# Nanobody variants against the P58IPK J domain

The target is the J domain of the DnaJ protein P58IPK homolog from Arabidopsis thaliana.

Target sequence: DWYKILGISRTASISEIKKAYKKLALQWHPDKNVGNREEAENKFREIAAAYEILGDDDKRARFDRGE

Starting nanobody, numbered sequentially along the chain: QVQLVESGGGLVQPGGSLRLSCAASGFTFPPGYEIPFGWFRQAPGQGLEAVAAIFVDDGDIYYADSVKGRFTISRDNSKNTLYLQMNSLRAEDTAVYYCAALFFNLENPANYESYWGQGTLVTVSS

Predicted complex (target, then binder):
Amino acid sequence: DWYKILGISRTASISEIKKAYKKLALQWHPDKNVGNREEAENKFREIAAAYEILGDDDKRARFDRGE
Amino acid sequence: QVQLVESGGGLVQPGGSLRLSCAASGFTFPPGYEIPFGWFRQAPGQGLEAVAAIFVDDGDIYYADSVKGRFTISRDNSKNTLYLQMNSLRAEDTAVYYCAALFFNLENPANYESYWGQGTLVTVSS
Repeated sequence: DWYKILGISRTASISEIKKAYKKLALQWHPDKNVGNREEAENKFREIAAAYEILGDDDKRARFDRGE
Repeated sequence: QVQLVESGGGLVQPGGSLRLSCAASGFTFPPGYEIPFGWFRQAPGQGLEAVAAIFVDDGDIYYADSVKGRFTISRDNSKNTLYLQMNSLRAEDTAVYYCAALFFNLENPANYESYWGQGTLVTVSS
């Protein structure tokens, strides 16, 4: 569930989605997390994947429909 | 060559203020990257914490909850300088403060870079 990955409501606006993405990307940037780099890289990939879908109106609509 | 140089650290009493500066040179901000340019701190025995950042592409600003209302980040693009105004300082703000630009690319998440300054020490003690 991409909304759970970003920690936001299914009713979130695009602005809220972008803010959540930016906060998490900053939190999990691998060079900020050198003591747990592998975990940070995995989290970073998840966050990027969620935003690729939810940050695009067309892709978000398809995801919300179950496609 | 990319350089980030911090200044403005020092010893200050609780409740006091400091203003940090970061002079940046030698790089550009390529399209297709999200680039938080900001301040990060590390207290003894702790990991790095993002304190405040400006996202260069759209000017969006992030603050850590622990500093909201007390710290203000700003950028002077004509001088390529980043500032952090720190007011109402507390003992827990004691840390080495780093200026950094963190580059990441959504289409290729394995492609990330960062540039860091040398750090400036802020000590808040009575």

Every structure and binding effect described here is computed rather than measured.

## Round 1: P36R/F55T

Binder Pro36 in CDR1 rests on target Leu26, and binder Phe55 in CDR2 on target Lys22. Does predicted binding drop with P36R/F55T?

Result: Yes, sharply, so the starting nanobody remains the parent sequence. Neither new residue can be placed reliably. Lost nonpolar contact may be responsible, but the swaps cannot be judged separately.

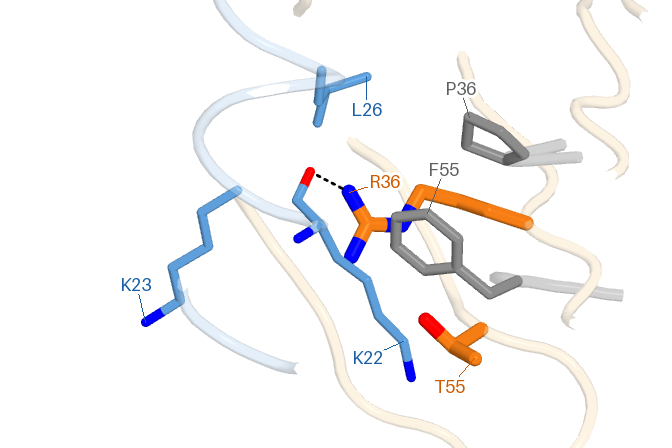
P36R/F55T beside target Lys22, Lys23 and Leu26, with old side chains gray, new ones orange and target residues blue. Dashes in these pictures mark polar contacts in a single prediction; the text goes by what most predictions agree on, which may be fewer bonds.

## Round 2: Y62H

Binder Tyr62 in CDR2 lies against target Leu26. Would you keep Y62H or drop it?

Result: Either way; predicted binding hardly shifts, and the parent stays. Histidine also reaches Leu26, so one ring apparently substitutes for the other.

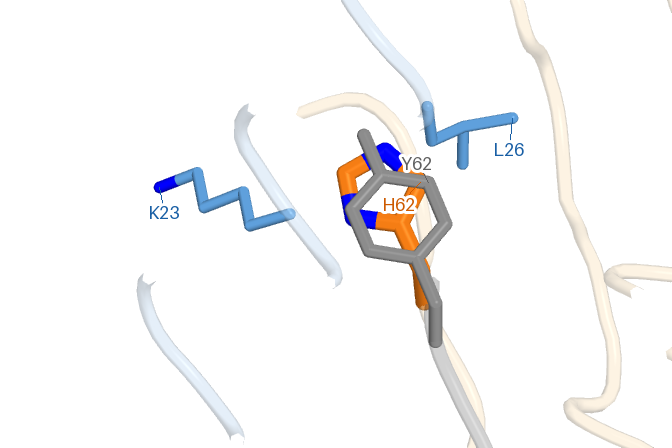
Y62H beside target Lys23 and Leu26.

## Round 3: Y62D

Y62D replaces the same binder ring, next to target Leu26, with a short acid. What is the expected effect on binding?

Result: Essentially none is expected, and Tyr62 stays. Aspartate leaves Leu26 and forms a salt bridge with target Lys23, while binder Glu113 loses its backbone hydrogen bond to target His29. Gains and losses may cancel.

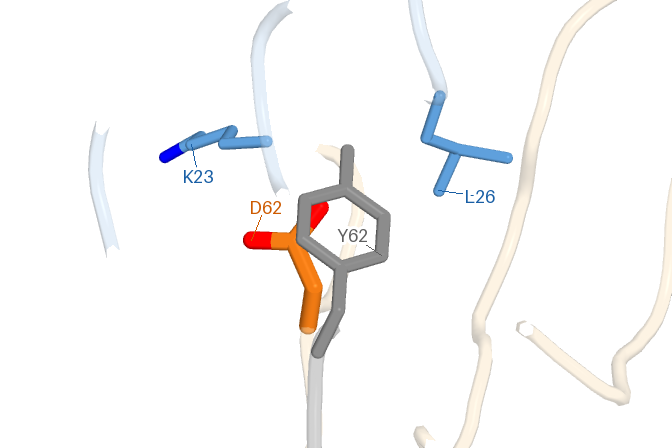
Y62D beside target Lys23 and Leu26.

## Round 4: F55M/Y112F

Binder Phe55 touches target Lys22. Binder Tyr112 in CDR3 contacts target His29, Pro30 and Asp31 and hydrogen-bonds to Glu41. Does F55M/Y112F weaken or strengthen predicted binding?

Result: It weakens it, and neither swap is kept. Methionine still meets Lys22, while phenylalanine gains target Phe44 but loses Asp31 and, lacking a hydroxyl, the Glu41 bond. Either swap could carry the cost.

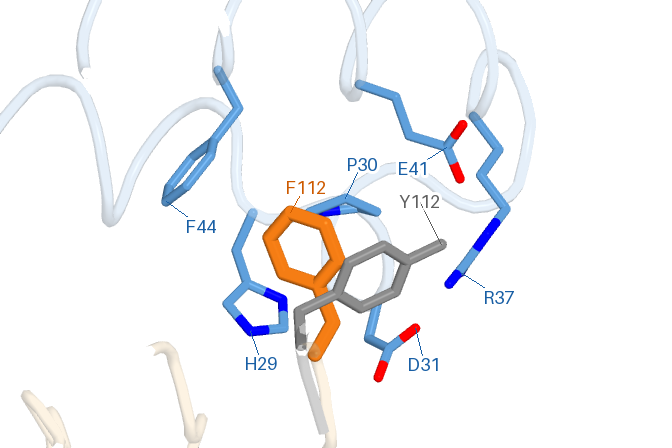
Y112F among target His29, Pro30, Asp31, Arg37, Glu41 and Phe44.

## Round 5: S114D

Binder Ser114 in CDR3 hydrogen-bonds to target Asp31. Would one expect S114D to bind less well than the parent sequence?

Result: Yes, it is predicted to bind less well, so serine stays. The modelled arrangement is uncertain, but an acid facing Asp31 would plausibly be repelled.

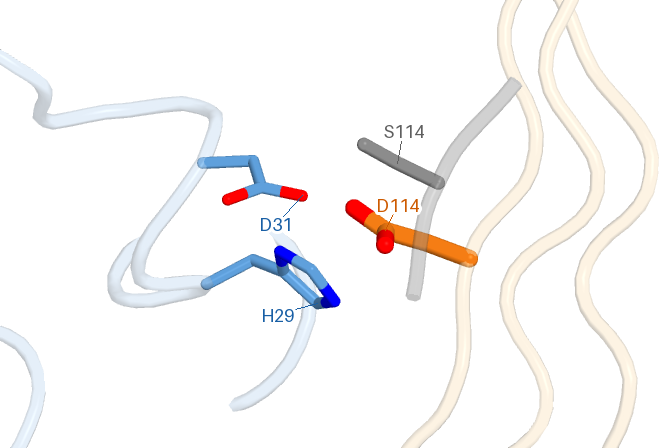
S114D near target His29 and Asp31.

## Round 6: E34Y/E113S

Binder Glu34 in CDR1 grazes target Lys22, and binder Glu113 in CDR3 has a backbone hydrogen bond to target His29. Judge E34Y/E113S: does predicted binding drop?

Result: No, it holds about steady, and the parent is unchanged. Tyrosine meets target Lys18, Tyr21 and Lys22 and hydrogen-bonds to Tyr51, while serine preserves the backbone bond. The added contacts bring no evident net benefit.

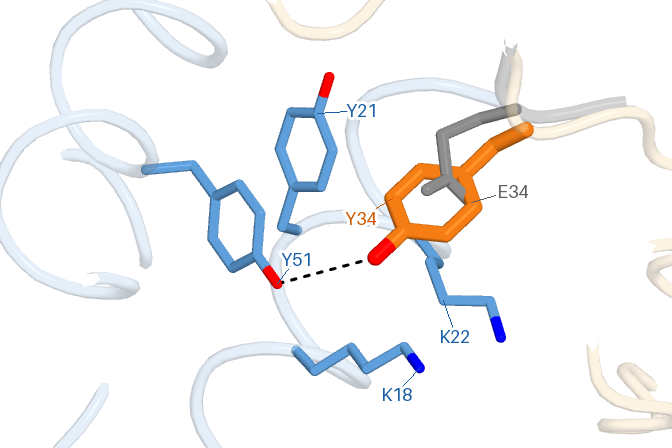
E34Y among target Lys18, Tyr21, Lys22 and Tyr51.

## Round 7: Y112E

Binder Tyr112 lies along target His29, Pro30 and Asp31, bonding to Glu41. Would you keep Y112E or drop it?

Result: Drop it; predicted binding suffers. Glutamate still touches His29 and Pro30 but brings its negative charge close to Glu41. Repulsion and a smaller nonpolar surface probably both contribute.

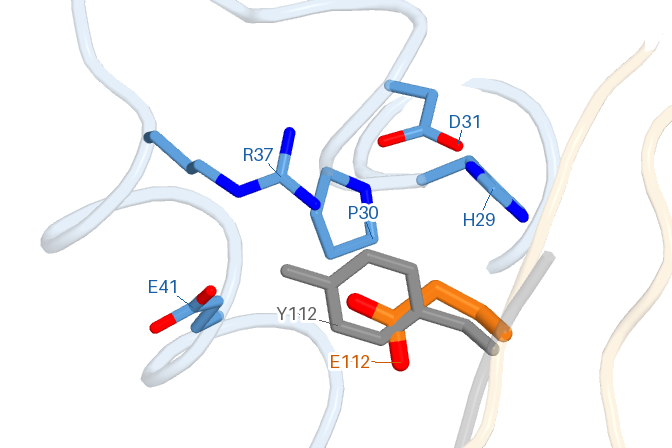
Y112E among target His29, Pro30, Asp31, Arg37 and Glu41.

## Round 8: L102V/F103R

In the binder's CDR3, Leu102 touches target His29 and Phe103 makes a backbone hydrogen bond to it. Briefly, what should L102V/F103R do to binding?

Result: It is expected to diminish binding greatly and is discarded. No dependable bound arrangement emerges, so contacts cannot show whether the shorter side chain or the added charge is responsible.

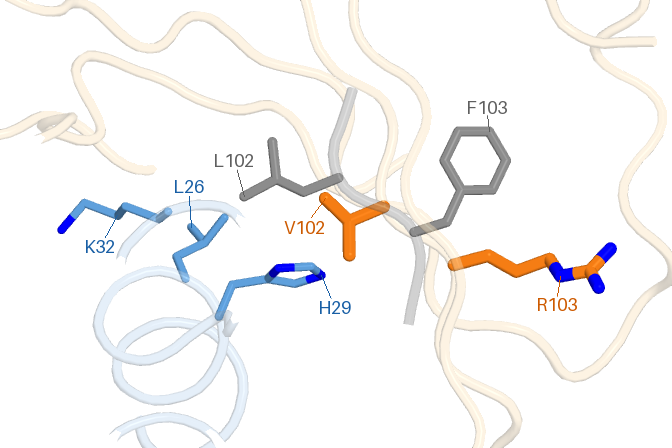
L102V/F103R near target Leu26, His29 and Lys32.

## Round 9: D60E/S114H

Binder Asp60 in CDR2 forms a salt bridge with target Lys22, while binder Ser114 bonds to target Asp31. Does D60E/S114H weaken or strengthen predicted binding?

Result: It weakens it severely, and the parent stands. Neither residue is placed with confidence. Both swaps enlarge a side chain, which might upset closely spaced polar contacts.

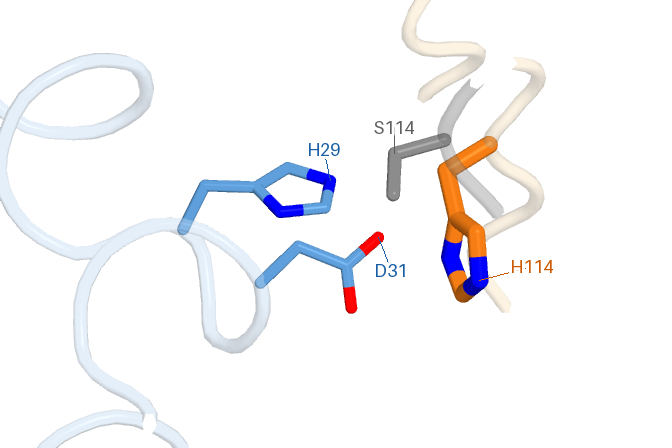
S114H near target His29 and Asp31.

## Round 10: F104I

Binder Phe104 in CDR3 nestles among target Tyr21, Ala25, His29 and Phe44. Is F104I predicted to bind less well than the parent sequence?

Result: No, comparable binding is predicted, and the parent is retained. Isoleucine loses Tyr21 but keeps the other partners, suggesting that a smaller hydrophobic group serves this patch adequately.

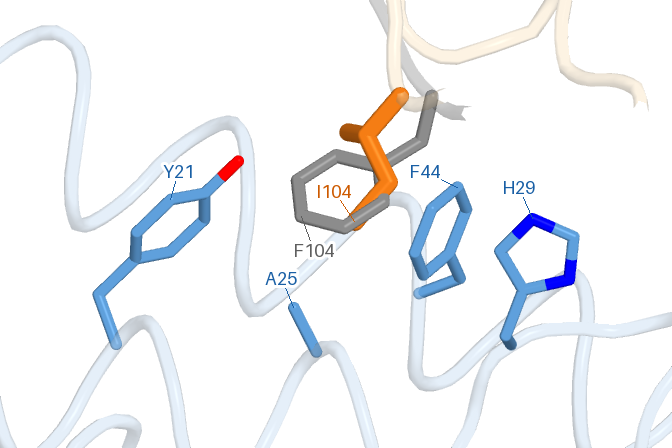
F104I among target Tyr21, Ala25, His29 and Phe44.

## Round 11: F104W

F104W enlarges the binder ring that sits against target Tyr21, Ala25, His29 and Phe44. Does predicted binding drop?

Result: No, it climbs, and F104W enters the parent sequence. Tryptophan hydrogen-bonds to Tyr21 and retains the other contacts. Nearby, binder Pro109 gains target Phe44, while binder Leu106 loses its packing against target Tyr21 and Tyr51. The indole probably helps by combining a broad nonpolar face with a hydrogen-bond donor.

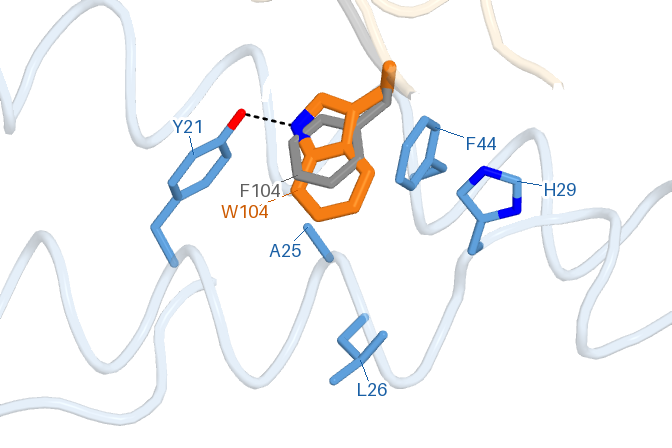
F104W among target Tyr21, Ala25, Leu26, His29 and Phe44.

## Round 12: S114H

Binder Ser114 now holds target Asp31 through both backbone and side-chain hydrogen bonds. Would you keep S114H on its own or drop it?

Result: Drop it; predicted binding suffers badly. The geometry is unresolved, though histidine may be too bulky here. This swap alone could account for round 9, leaving the effect of D60E unknown.

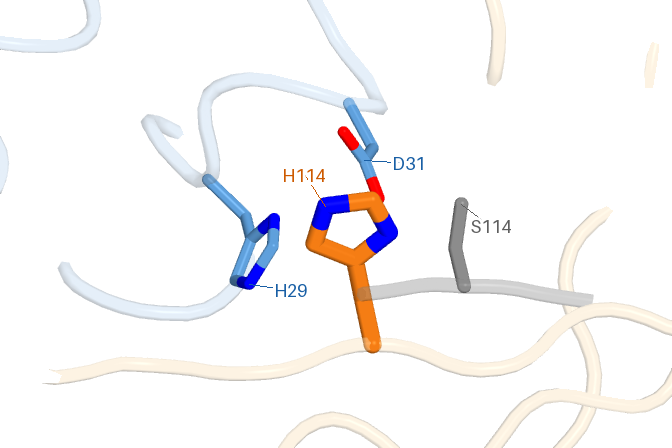
S114H beside target His29 and Asp31.

## Round 13: E34A/F55I

Target Lys22 is brushed by binder Glu34 and covered by binder Phe55. What is the expected effect of E34A/F55I?

Result: Binding is expected to fall steeply, so both swaps are discarded. Alanine makes no lasting contact, and isoleucine scarcely reaches Lys22, whose salt bridge to binder Asp60 gives way to one with binder Asp57. Disturbing this lysine's surroundings is a plausible cause.

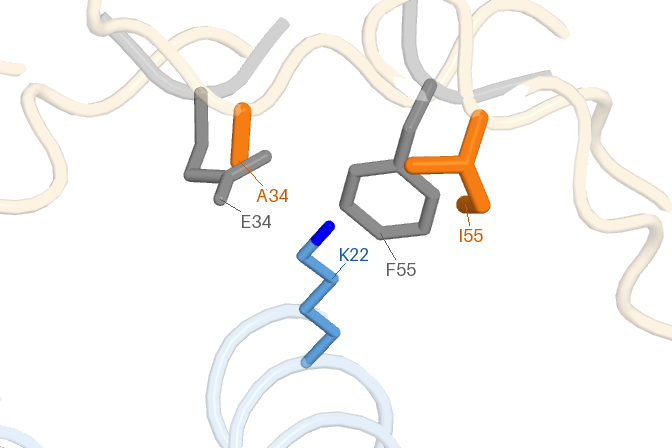
E34A/F55I around target Lys22.

## Round 14: L102Y/L106F

Binder Leu102 contacts target His29, and binder Leu106 in CDR3 now only skims target Tyr21. Does L102Y/L106F weaken or strengthen predicted binding?

Result: It weakens it greatly, and both leucines stay. Tyrosine spreads across target Leu26, His29, Asp31 and Lys32, while phenylalanine still hardly meets Tyr21. These broader contacts do not explain the loss.

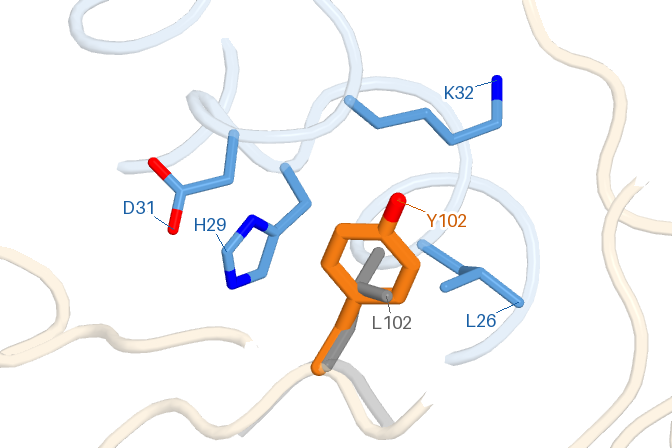
L102Y among target Leu26, His29, Asp31 and Lys32.

## Round 15: F29I/L106V

Binder Phe29 in CDR1 has no persistent target contact, and binder Leu106 just grazes target Tyr21. Would one expect F29I/L106V to bind less well than the parent sequence?

Result: No, better binding is expected, and both swaps are carried forward. Ile29 remains off the interface, while Val106 settles against target Tyr21 and Tyr51. Binder Trp104 also gains target Leu26. The compact valine may let the loop seat better, although F29I could contribute indirectly.

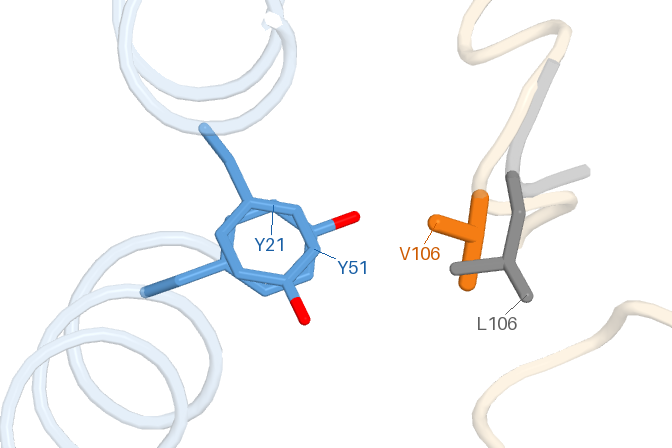
L106V beside target Tyr21 and Tyr51.

## Round 16: Y112L/E113Y

Binder Tyr112 touches target His29, Pro30, Asp31 and Phe44 and bonds to Glu41. Binder Glu113 has its backbone bond to target His29. Judge Y112L/E113Y: does predicted binding drop?

Result: No, it rises, and both swaps join the parent sequence. Leucine keeps His29, Pro30 and Phe44, while Tyr113 only brushes His29 and Asp31, so the lost hydrogen bonds appear dispensable. Nonpolar fit or removing an acid near Asp31 might help, but neither swap is tested alone.

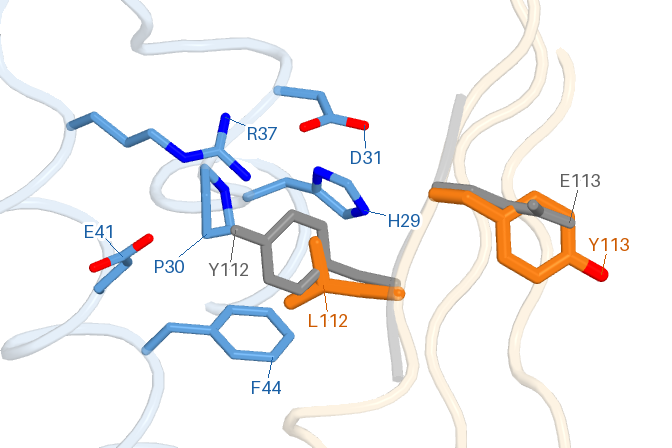
Y112L/E113Y among target His29, Pro30, Asp31, Arg37, Glu41 and Phe44.

## Round 17: F103M/S114N

Binder Phe103 has a backbone bond to target His29, and binder Ser114 both presses against and bonds to target Asp31. Would you keep F103M/S114N or drop it?

Result: Drop it; predicted binding suffers heavily. Methionine preserves the His29 bond. Asparagine still hydrogen-bonds to Asp31 but loses the backbone bond and close packing. This fits a preference for serine, though F103M may share the blame.

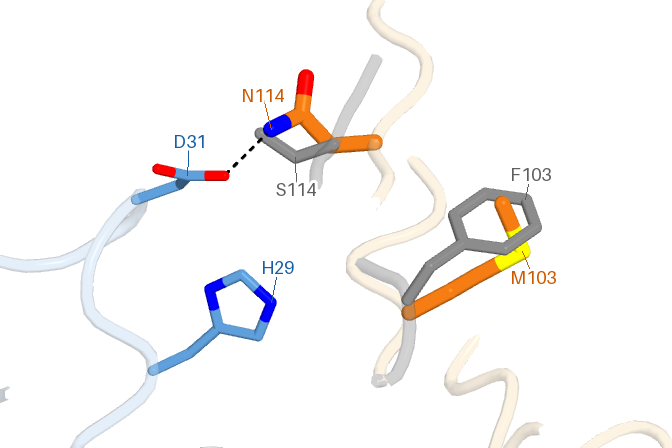
F103M/S114N beside target His29 and Asp31.

## Round 18: Y62R/P109T

Binder Tyr62 lies on target Lys23 and Leu26, and binder Pro109 in CDR3 on target Phe44 and Ala48. In short, how should Y62R/P109T affect binding?

Result: It is expected to diminish binding sharply and is not adopted. No trustworthy placement emerges. Arginine might repel Lys23, or losing proline might loosen the loop.

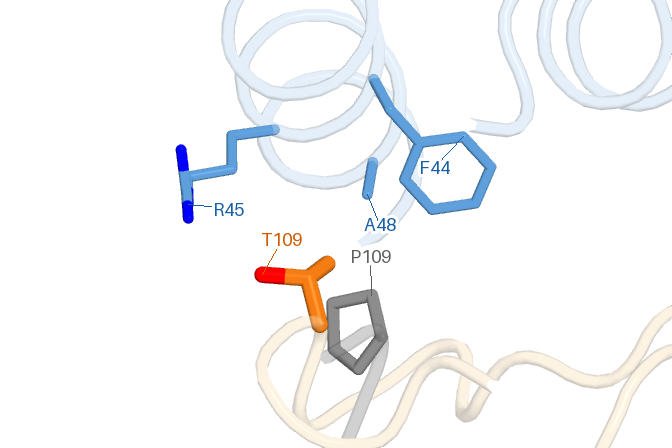
P109T near target Phe44, Arg45 and Ala48.

## Which design ranks highest?

The round 16 variant, carrying F29I/F104W/L106V/Y112L/E113Y, is predicted to bind far better than the start, with a confidently modelled interface.

Final sequence: QVQLVESGGGLVQPGGSLRLSCAASGFTIPPGYEIPFGWFRQAPGQGLEAVAAIFVDDGDIYYADSVKGRFTISRDNSKNTLYLQMNSLRAEDTAVYYCAALFWNVENPANLYSYWGQGTLVTVSS

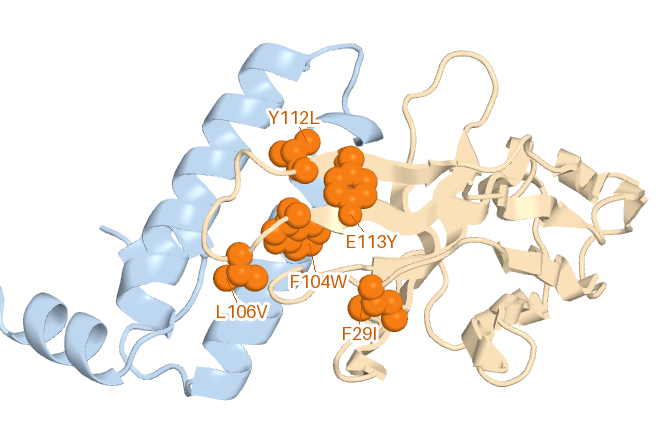
The whole final complex, with the target pale blue, the binder pale orange and side chains that differ from the start as orange spheres.

## What does this target want from a binder?

The predictions favor a largely hydrophobic CDR3 over target Tyr21, Ala25, His29 and Phe44, centered on binder Trp104, which supplies both packing and a hydrogen bond. Binder Val106, Pro109 and Leu112 extend that surface, although their individual contributions are not isolated. Opposite target Asp31, they favor the small, hydrogen-bonding binder Ser114.

The best model also surrounds target Lys22 with the binder's aromatic Phe55 and acidic Asp58 and Asp60. Binder Pro36, Phe40 and Ala50 give target Leu26 nonpolar cover, and binder Leu102 and Phe103 hold target His29. Binder position 62 is more permissive, accepting histidine or aspartate.

The predictions argue against acids at binder positions 112 and 114, and against bulk at 114. Every paired swap involving binder Pro36, Phe55, Leu102, Phe103 or Pro109 also lowers predicted binding, so these are best preserved, even when a replacement touches more of the target.